# A minibinder against a MaoC family dehydratase

The target is a MaoC family dehydratase from *Lichenihabitans*.

Target sequence: MFFEDVVVGETVQFGSHLFTAEEIVAFASRYDPQSFHMDEEAARTGPFGRLAASGWHTAAIWMKLNVAARQAEEGSGPMQVGPSPGFKSLKWIVPVFAGDTLSFASCVTGKRVTSKPDWGLVFSHCTGHKADGTVAFSFEGCVLWRRRPAADLTVSDLRIPSGS

Starting binder: MELELTASEREALQQQAQFAPVFEYLVEDEGVPPEVLLSYFFFGLLSELGREARREWDEYEEEQQ

Modelled complex:
């Protein structure tokens, strides 16, 4: 799939994840050791009132599932995406509690050719939402996407490769 | 090497340090190859291609306002 094949307005649901209490505690113990992410009793008097996943945990699961989906689509072929220009407007909108399942998605909000003929930019609104549709996590993403090689139809008609 | 960064690029690099837990979890606990994560983290800002992409993204957003 090349930049030209990307459809603006398309939403891709690429996975879901059940956040168990055990998993939440295991992540937080290593990567975000705050009592309200590690201990249900402490969480009851904490800022969220229940055991909640670290925001970094939700972000990591979004990326894990997106990586898996992209690899499944590309298989063993060359990567169609370039080095990341980062993300913007990251928001942890509501807490993700033990027992919640989040579904993760991206919606293409726009695309733009770049000054580099081999690359285009694809912009996405990226989310994780709960079973009831509540958005718990969002950010604005941007992906460098490989453009379809320019073809000279006269060269292609002769089947003379330009080298590589 | 001269590295002239926009305010947007500088902010993105500062955010990168805060995402160390995400990177560590994916590599160490989930076994994701680090080179795959170049497409998801701010590491592209170490490359000229990634920095130019960020600048074009900033321009795009200004045009949408």
């Amino acid at each position: 799939m090349f930049f030209e094949d990307v459809v603006v307005g398309e939403t891709v649901q690429f996975g879901s994840h059940l956040f168990t209490a055990e998993e939440i505690v295991a992540f937080a113990s290593r990567y975000d050791p705050q009592s309200f992410h590690m201990d249900e009793e402490a969480a009851r008097t904490g800022p969220f009132g229940r055991l909640a996943a670290s925001g970094w945990h939700t972000a990591a699961i979004w990326m894990k599932l997106n990586v898996a989906a992209r690899q499944a689509e590309e298989g063993s072929g060359p990567m169609q995406v370039g080095p990341s220009p980062g993300f913007k407007s990251l928001k942890w909108i509501v807490p993700v509690f033990a027992g919640d399942t989040l579904s993760f998605a991206s919606c293409v909000t726009g695309k733009r050719v770049t000054s580099k003929p081999d690359w285009g930019l694809v912009f996405s609104h990226c989310t994780g939402h709960k079973a009831d549709g509540t958005v718990a996590f969002s950010f604005e993403g941007c992906v460098l996407w490989r453009r379809r090689p320019a073809a000279d139809l006269t060269v292609s008609d002769l089947r003379i490769p330009s080298g590589s | 090497m001269e590295l002239e960064l926009t305010a947007s690029e500088r902010e993105a690099l500062q955010q990168q340090a805060q995402f160390a837990p995400v990177f560590e979890y994916l590599v160490e606990d989930e076994g994701v190859p680090p080179e795959v994560l170049l497409s998801y983290f701010f590491f592209g800002l170490l490359s000229e291609l990634g920095r130019e992409a960020r600048r074009e993204w900033d321009e795009y957003e200004e045009e949408q306002q």

All structures and outcomes here are computed predictions, and none reflects a measured affinity.

## Phe19→Met/Leu38→Glu/Leu49→Glu

This candidate is predicted to bind about as tightly as the starting design, which remains the parent for further swaps. In the binder's first helix, Met19 keeps target Trp56 and Phe87 but loses target Met63 and Leu90. Position 38 gives up a backbone hydrogen bond to target Ser84, and Glu49 only grazes the hydrophobic patch that leucine covered. New contacts elsewhere, including a salt bridge from binder Glu59 to target Arg112, may compensate.

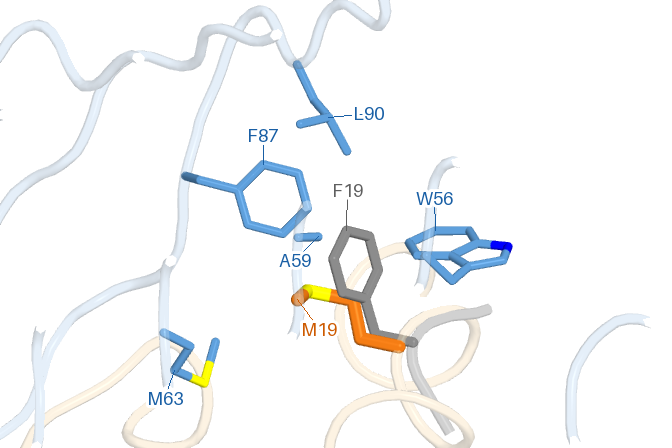
Phe19→Met, with the old side chain gray, the new one orange, and target residues including Trp56, Met63 and Phe87 blue. Only one of the repeated predictions is pictured each time, with dashes for its possible hydrogen bonds; only those that persist from model to model count as bonds in the text.

## Leu38→His/Leu45→Tyr/Trp57→Lys

These swaps are predicted to weaken binding greatly. Trp57, in the binder's third helix, lies across a broad target surface that includes Phe87, Phe123 and Cys142. Lysine retains those neighbours but loses target Lys88, Glu140 and Gly141. A flexible, charged chain probably suits this site poorly, although His38 also loses the backbone bond to target Ser84.

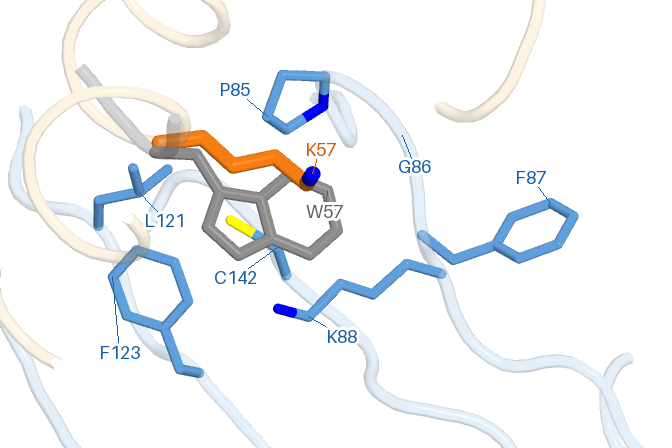
Trp57→Lys beside target Phe87, Lys88, Phe123 and Cys142.

## Phe19→Tyr/Glu24→Gln/Leu49→Trp

The candidate is predicted to bind more weakly than the parent. Binder Trp49 keeps leucine's contacts with target Pro83, Trp119 and Leu144 and adds target Lys116, while Gln24 still rests on target Tyr31. Tyr19 loses target Met63 and Leu90, but so did the tolerated Met19, so these contacts leave the decline unexplained.

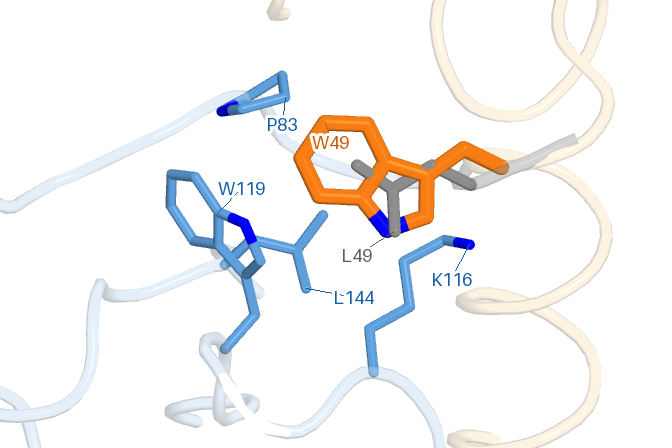
Leu49→Trp among target Pro83, Lys116, Trp119 and Leu144.

## Glu30→Asp/Ser47→Tyr/Glu59→Asp

Together these swaps are predicted to destabilize the complex. Binder Asp30 preserves the salt bridge to target Lys64, Tyr47 settles against target Pro83, and Asp59 loses a marginal contact with target Arg112. The shorter acids may reach their partners less comfortably, but no clear cause emerges.

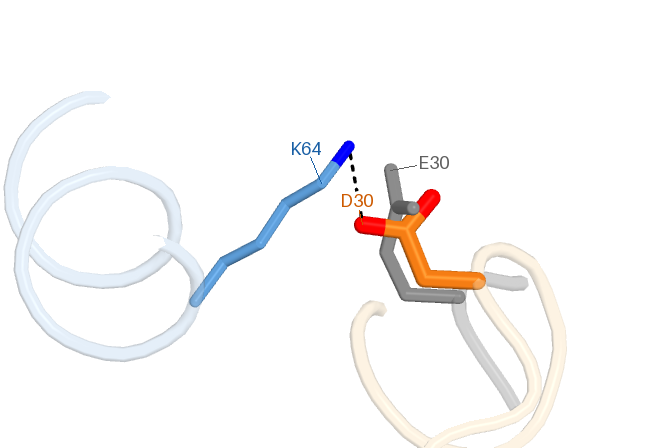
Glu30→Asp next to target Lys64.

## Glu24→Phe/Val36→Arg

Predicted binding is essentially unchanged, and the parent stays. In the binder's second helix, Arg36 keeps valine's contact with target Val67, extends to target Gln71 and Met79, and pairs with target Glu74. Phe24, however, largely withdraws from target Tyr31. Gains and losses may cancel.

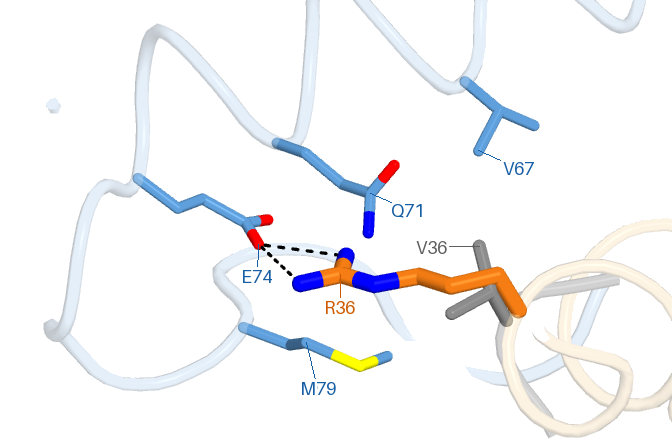
Val36→Arg with target Val67, Gln71, Glu74 and Met79.

## Trp57→Phe/Glu61→Met

This pair is predicted to strengthen binding, and the candidate becomes the parent. The smaller ring of binder Phe57 still covers target Phe87, Phe123 and Cys142. One helical turn along, Met61 trades a salt bridge with target Lys88 for packing against target Lys88 and Glu140. The two nonpolar side chains may fit this surface better, though neither can be credited alone.

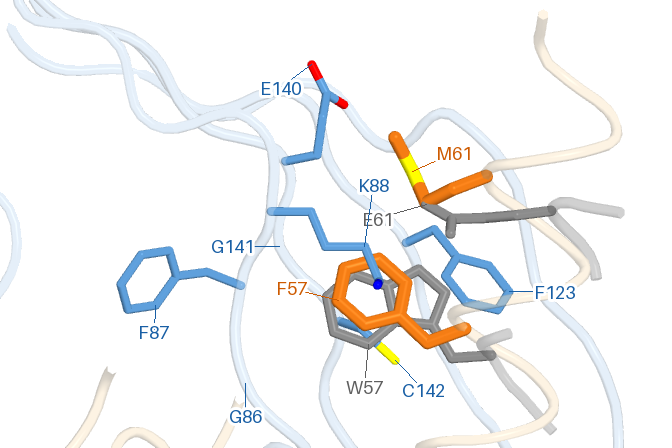
Trp57→Phe/Glu61→Met against target Phe87, Lys88, Phe123 and Glu140.

## Gln18→Leu/Phe23→Tyr

Much weaker binding is predicted for these first-helix swaps. Binder Leu18 makes fuller contact with target Trp56 than glutamine did, but Tyr23 loses phenylalanine's contact with target Met63. The added hydroxyl could be awkward in nonpolar surroundings, yet these modest changes do not explain so large a drop.

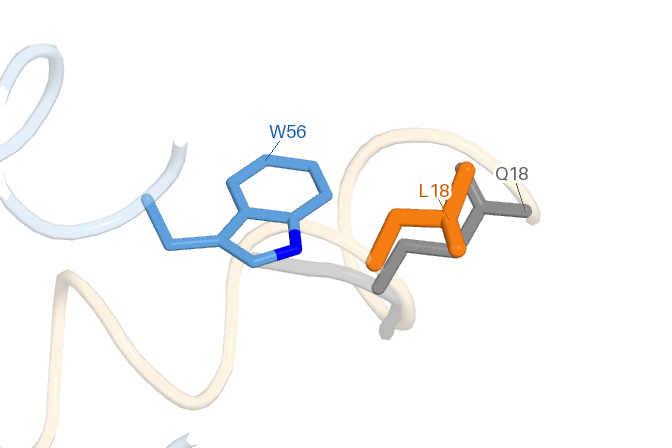
Gln18→Leu beside target Trp56.

## Ser39→Pro/Gly44→Asp/Glu48→Pro

The candidate is predicted to bind more tightly, and all three swaps pass into the parent. Binder Ser39 only brushed the target strand from Val81 to Pro83. Proline sits against target Pro83 and forms a backbone hydrogen bond with target Ser84, and binder Phe43 now meets both residues. Asp44 and Pro48 have no lasting target contact. Proline's restricted backbone may hold this segment in a suitable shape, although the swaps are not separated.

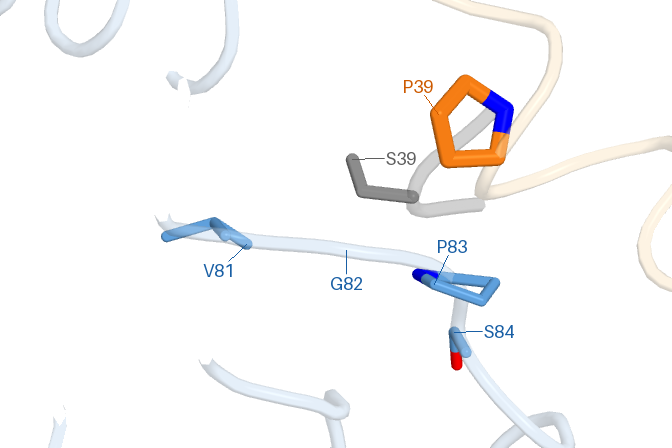
Ser39→Pro along target Val81, Gly82, Pro83 and Ser84.

## Pro21→Asp/Arg54→Gln/Phe57→Trp

This combination is predicted to destabilize the complex severely. Binder Gln54 keeps arginine's hydrogen bond to the backbone of target Pro85 but no longer packs against that residue. Asp21 gains contact with target Tyr31, and the restored Trp57 spreads onto target Pro85 and Gly86 while leaving target Glu140. Binder Ala53 also parts from target Leu144, so the third helix may be less well seated.

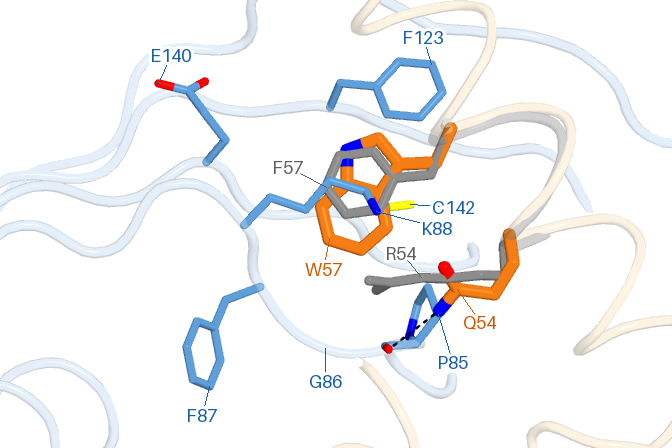
Phe57→Trp/Arg54→Gln near target Pro85, Phe87, Lys88 and Phe123.

## Pro33→Met/Pro39→Leu

Replacing these two prolines is predicted to weaken binding sharply. Binder Leu39 merely skims the target, losing both the packing against target Pro83 and the backbone bond to target Ser84. In the preceding loop, Met33 loses a faint contact with target Gln71. The result fits a role for backbone rigidity, at either position or both.

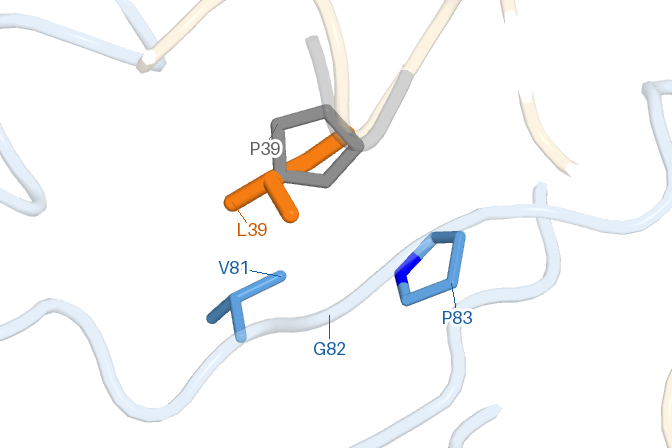
Pro39→Leu alongside target Val81, Gly82 and Pro83.

## Phe19→Met/Phe23→Tyr/Phe57→Tyr

The complex is predicted to be about as stable as before, so the parent is retained. Binder Met19 keeps target Trp56 and Phe87. Tyr57 holds most of phenylalanine's contacts and adds hydrogen bonds to the backbone of target Lys88 and Glu140, which may only repay the cost of taking its hydroxyl out of water. Position 23 lacks a steady target contact before and after, and tyrosine there appears tolerable in this setting.

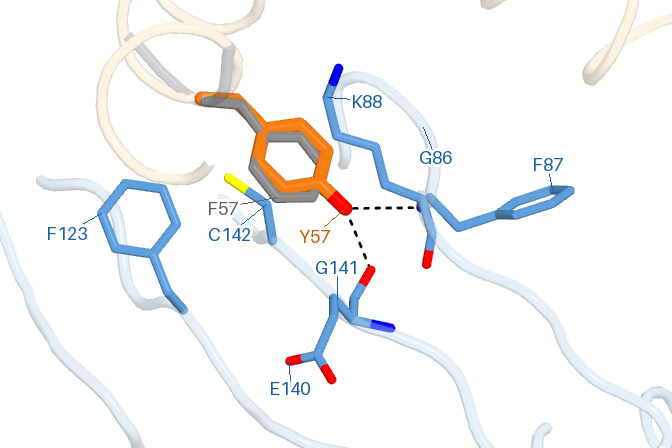
Phe57→Tyr with target Phe87, Lys88, Phe123 and Glu140.

## Glu11→Asp/Phe41→Val/Phe57→Val

This candidate is predicted to bind far more weakly. Binder Val41 no longer reaches target Met63, and Val57 loses target Phe87, Glu140 and Gly141. Asp11 gives up only a glancing contact with target Lys88. The loss of two aromatic rings is the likely cause, since valine covers less surface and is also less suited to helices.

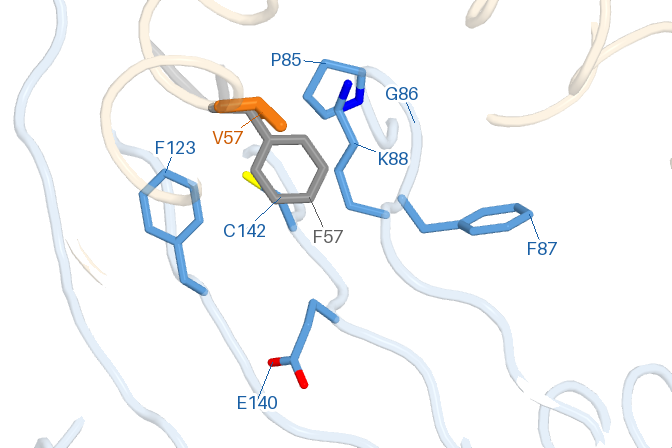
Phe57→Val amid target Pro85, Phe87, Phe123 and Cys142.

## Val32→Trp/Arg54→Ile/Glu56→Trp

These swaps are predicted to weaken binding. Binder Trp32 extends from a loop onto the target helix between Lys64 and Gln71. However, Ile54 cannot supply arginine's hydrogen bond to target Pro85, and Trp56 replaces a salt bridge to target Arg112 with simple packing. The added hydrophobic surface apparently fails to make up for these polar links.

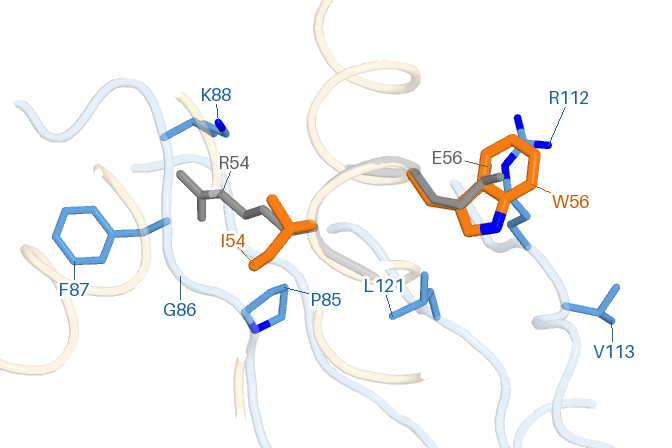
Glu56→Trp/Arg54→Ile near target Pro85, Arg112 and Leu121.

## Phe19→Tyr/Phe57→Tyr

Adding two hydroxyls is predicted to destabilize the complex. Binder Tyr19 still meets target Trp56 and Phe87, and Tyr57 again bonds to the backbone of target Lys88 and Glu140. Because Tyr57 was tolerated alongside Met19 and Tyr23, suspicion falls on Tyr19, although its contacts reveal no defect.

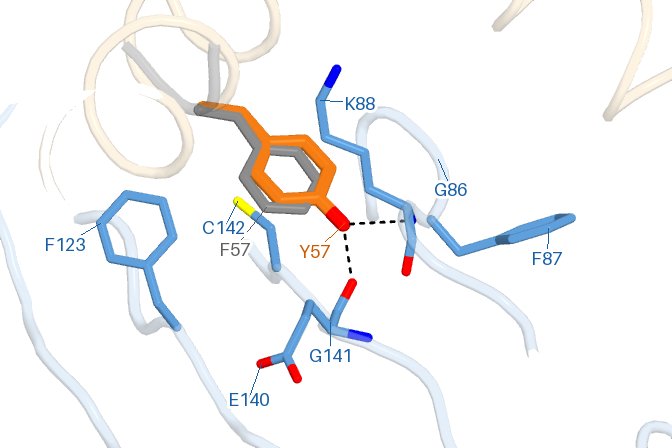
Phe57→Tyr beside target Lys88, Phe123, Glu140 and Cys142.

## Ala12→Arg/Glu30→Gln/Ala53→Glu

A large loss of binding is predicted here. Binder Arg12 gains a hydrogen bond to target Pro85, while Gln30 reduces the salt bridge with target Lys64 to a hydrogen bond. Glu53 pairs with target Lys116 but brings charge and bulk into alanine's niche among target Pro85, Leu121 and Leu144. That intrusion, the lost charge at position 30, or both may outweigh the new bonds.

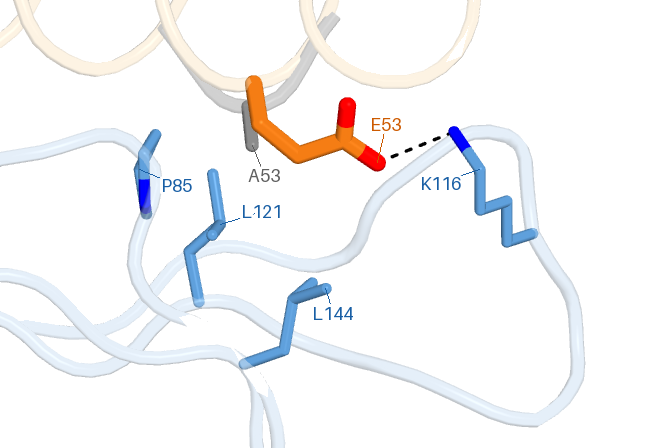
Ala53→Glu among target Pro85, Lys116, Leu121 and Leu144.

## Tyr25→Phe/Leu49→Tyr

The candidate is predicted to bind more weakly. Binder Phe25 keeps target Phe27, Tyr31 and Ala60 and adds target His57 and Ile61. Tyr49 leaves target Trp119 and hydrogen-bonds to target Thr114, while binder Glu52 and Ala53 each lose some packing. The larger ring may unsettle the third helix, though a cost at position 25 cannot be excluded.

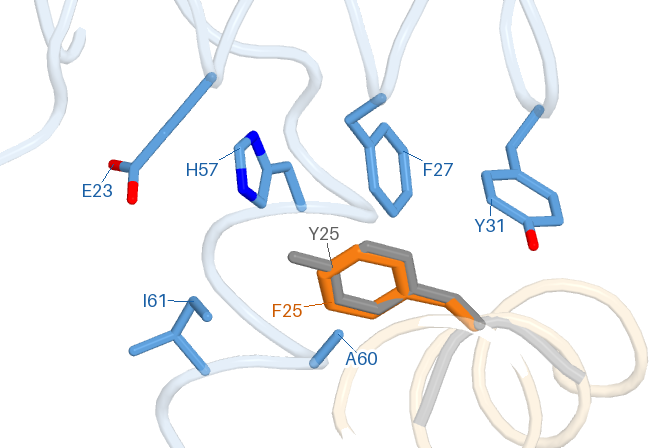
Tyr25→Phe against target Phe27, Tyr31, His57 and Ala60.

## Phe19→Val/Glu30→Lys/Leu45→Gln

These swaps are predicted to destabilize the complex greatly. The binder cannot be placed reliably, so only the old contacts offer clues. Lys30 would put a positive charge where glutamate paired with target Lys64. Val19 removes the ring that met target Trp56 and Phe87, and Gln45 replaces a nonpolar neighbour of target Pro85. Any of these could contribute.

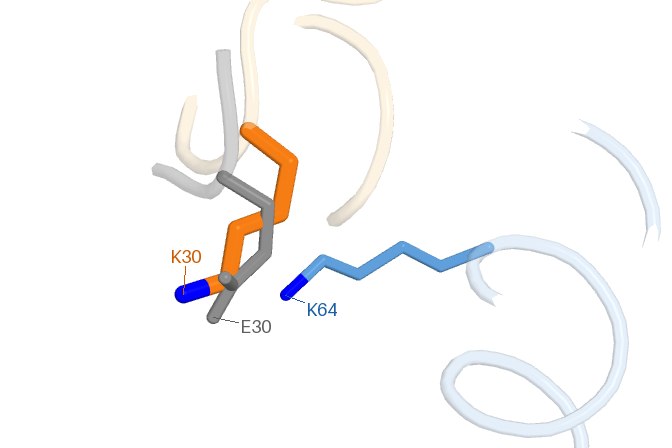
Glu30→Lys shown with target Lys64.

## Tyr40→Asp/Glu52→Tyr

This pair is predicted to weaken binding. Binder Asp40 turns a hydrogen bond with target Arg70 into a salt bridge but gives up tyrosine's packing against target Val67 and Ser84. Tyr52 preserves the hydrogen bonds to target Ser115. The ring at position 40 may therefore be worth more than the new charge pair.

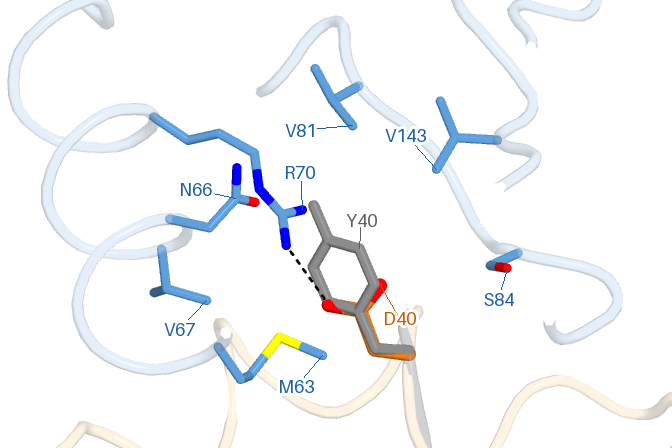
Tyr40→Asp near target Met63, Val67, Arg70 and Ser84.

## Ser39→Pro/Gly44→Asp/Glu48→Pro/Trp57→Phe/Glu61→Met

The best design carries these five swaps. It is predicted to bind far more tightly than the starting binder, with a confidently modelled interface.

Final binder: MELELTASEREALQQQAQFAPVFEYLVEDEGVPPEVLLPYFFFDLLSPLGREARREFDEYMEEQQ

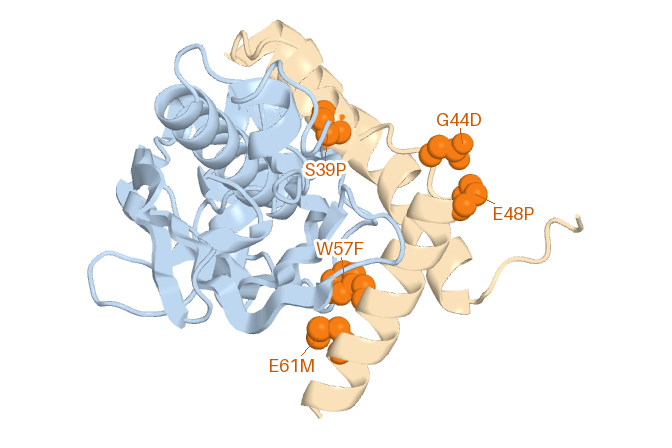
The final complex, with the target pale blue, the binder pale orange, and side chains that differ from the start as orange spheres.

## What the predictions favor

On the binder's first helix, the predictions favor phenylalanine or methionine at position 19 against target Trp56 and Phe87. Binder Val22, Tyr25 and Leu26 gather around target Ala60, while acids at positions 28 to 30 meet target Arg30 and Lys64.

In the second helix, they favor Pro39 beside target Pro83 and Ser84, followed by aromatic residues at positions 40 and 41 over target Met63.

The third helix does best with leucine at 49 and a small alanine at 53 against target Leu144. Phenylalanine at 57, accompanied by Met61, covers the surface around target Phe87, Phe123 and Glu140, and tyrosine can be tolerated there. Polar links flank this packing, from binder Arg54 to the backbone of target Pro85 and from binder Glu56 to target Arg112.

Because swaps come in groups, the cautions are inferences. The predictions disfavor tyrosine at 19, large rings at 49, charge at 53 or 57, and the loss of Glu30, Pro39, Arg54 or the rings at 40, 41 and 57. They favor well-fitted nonpolar side chains with the flanking polar links intact over extra bulk or new salt bridges.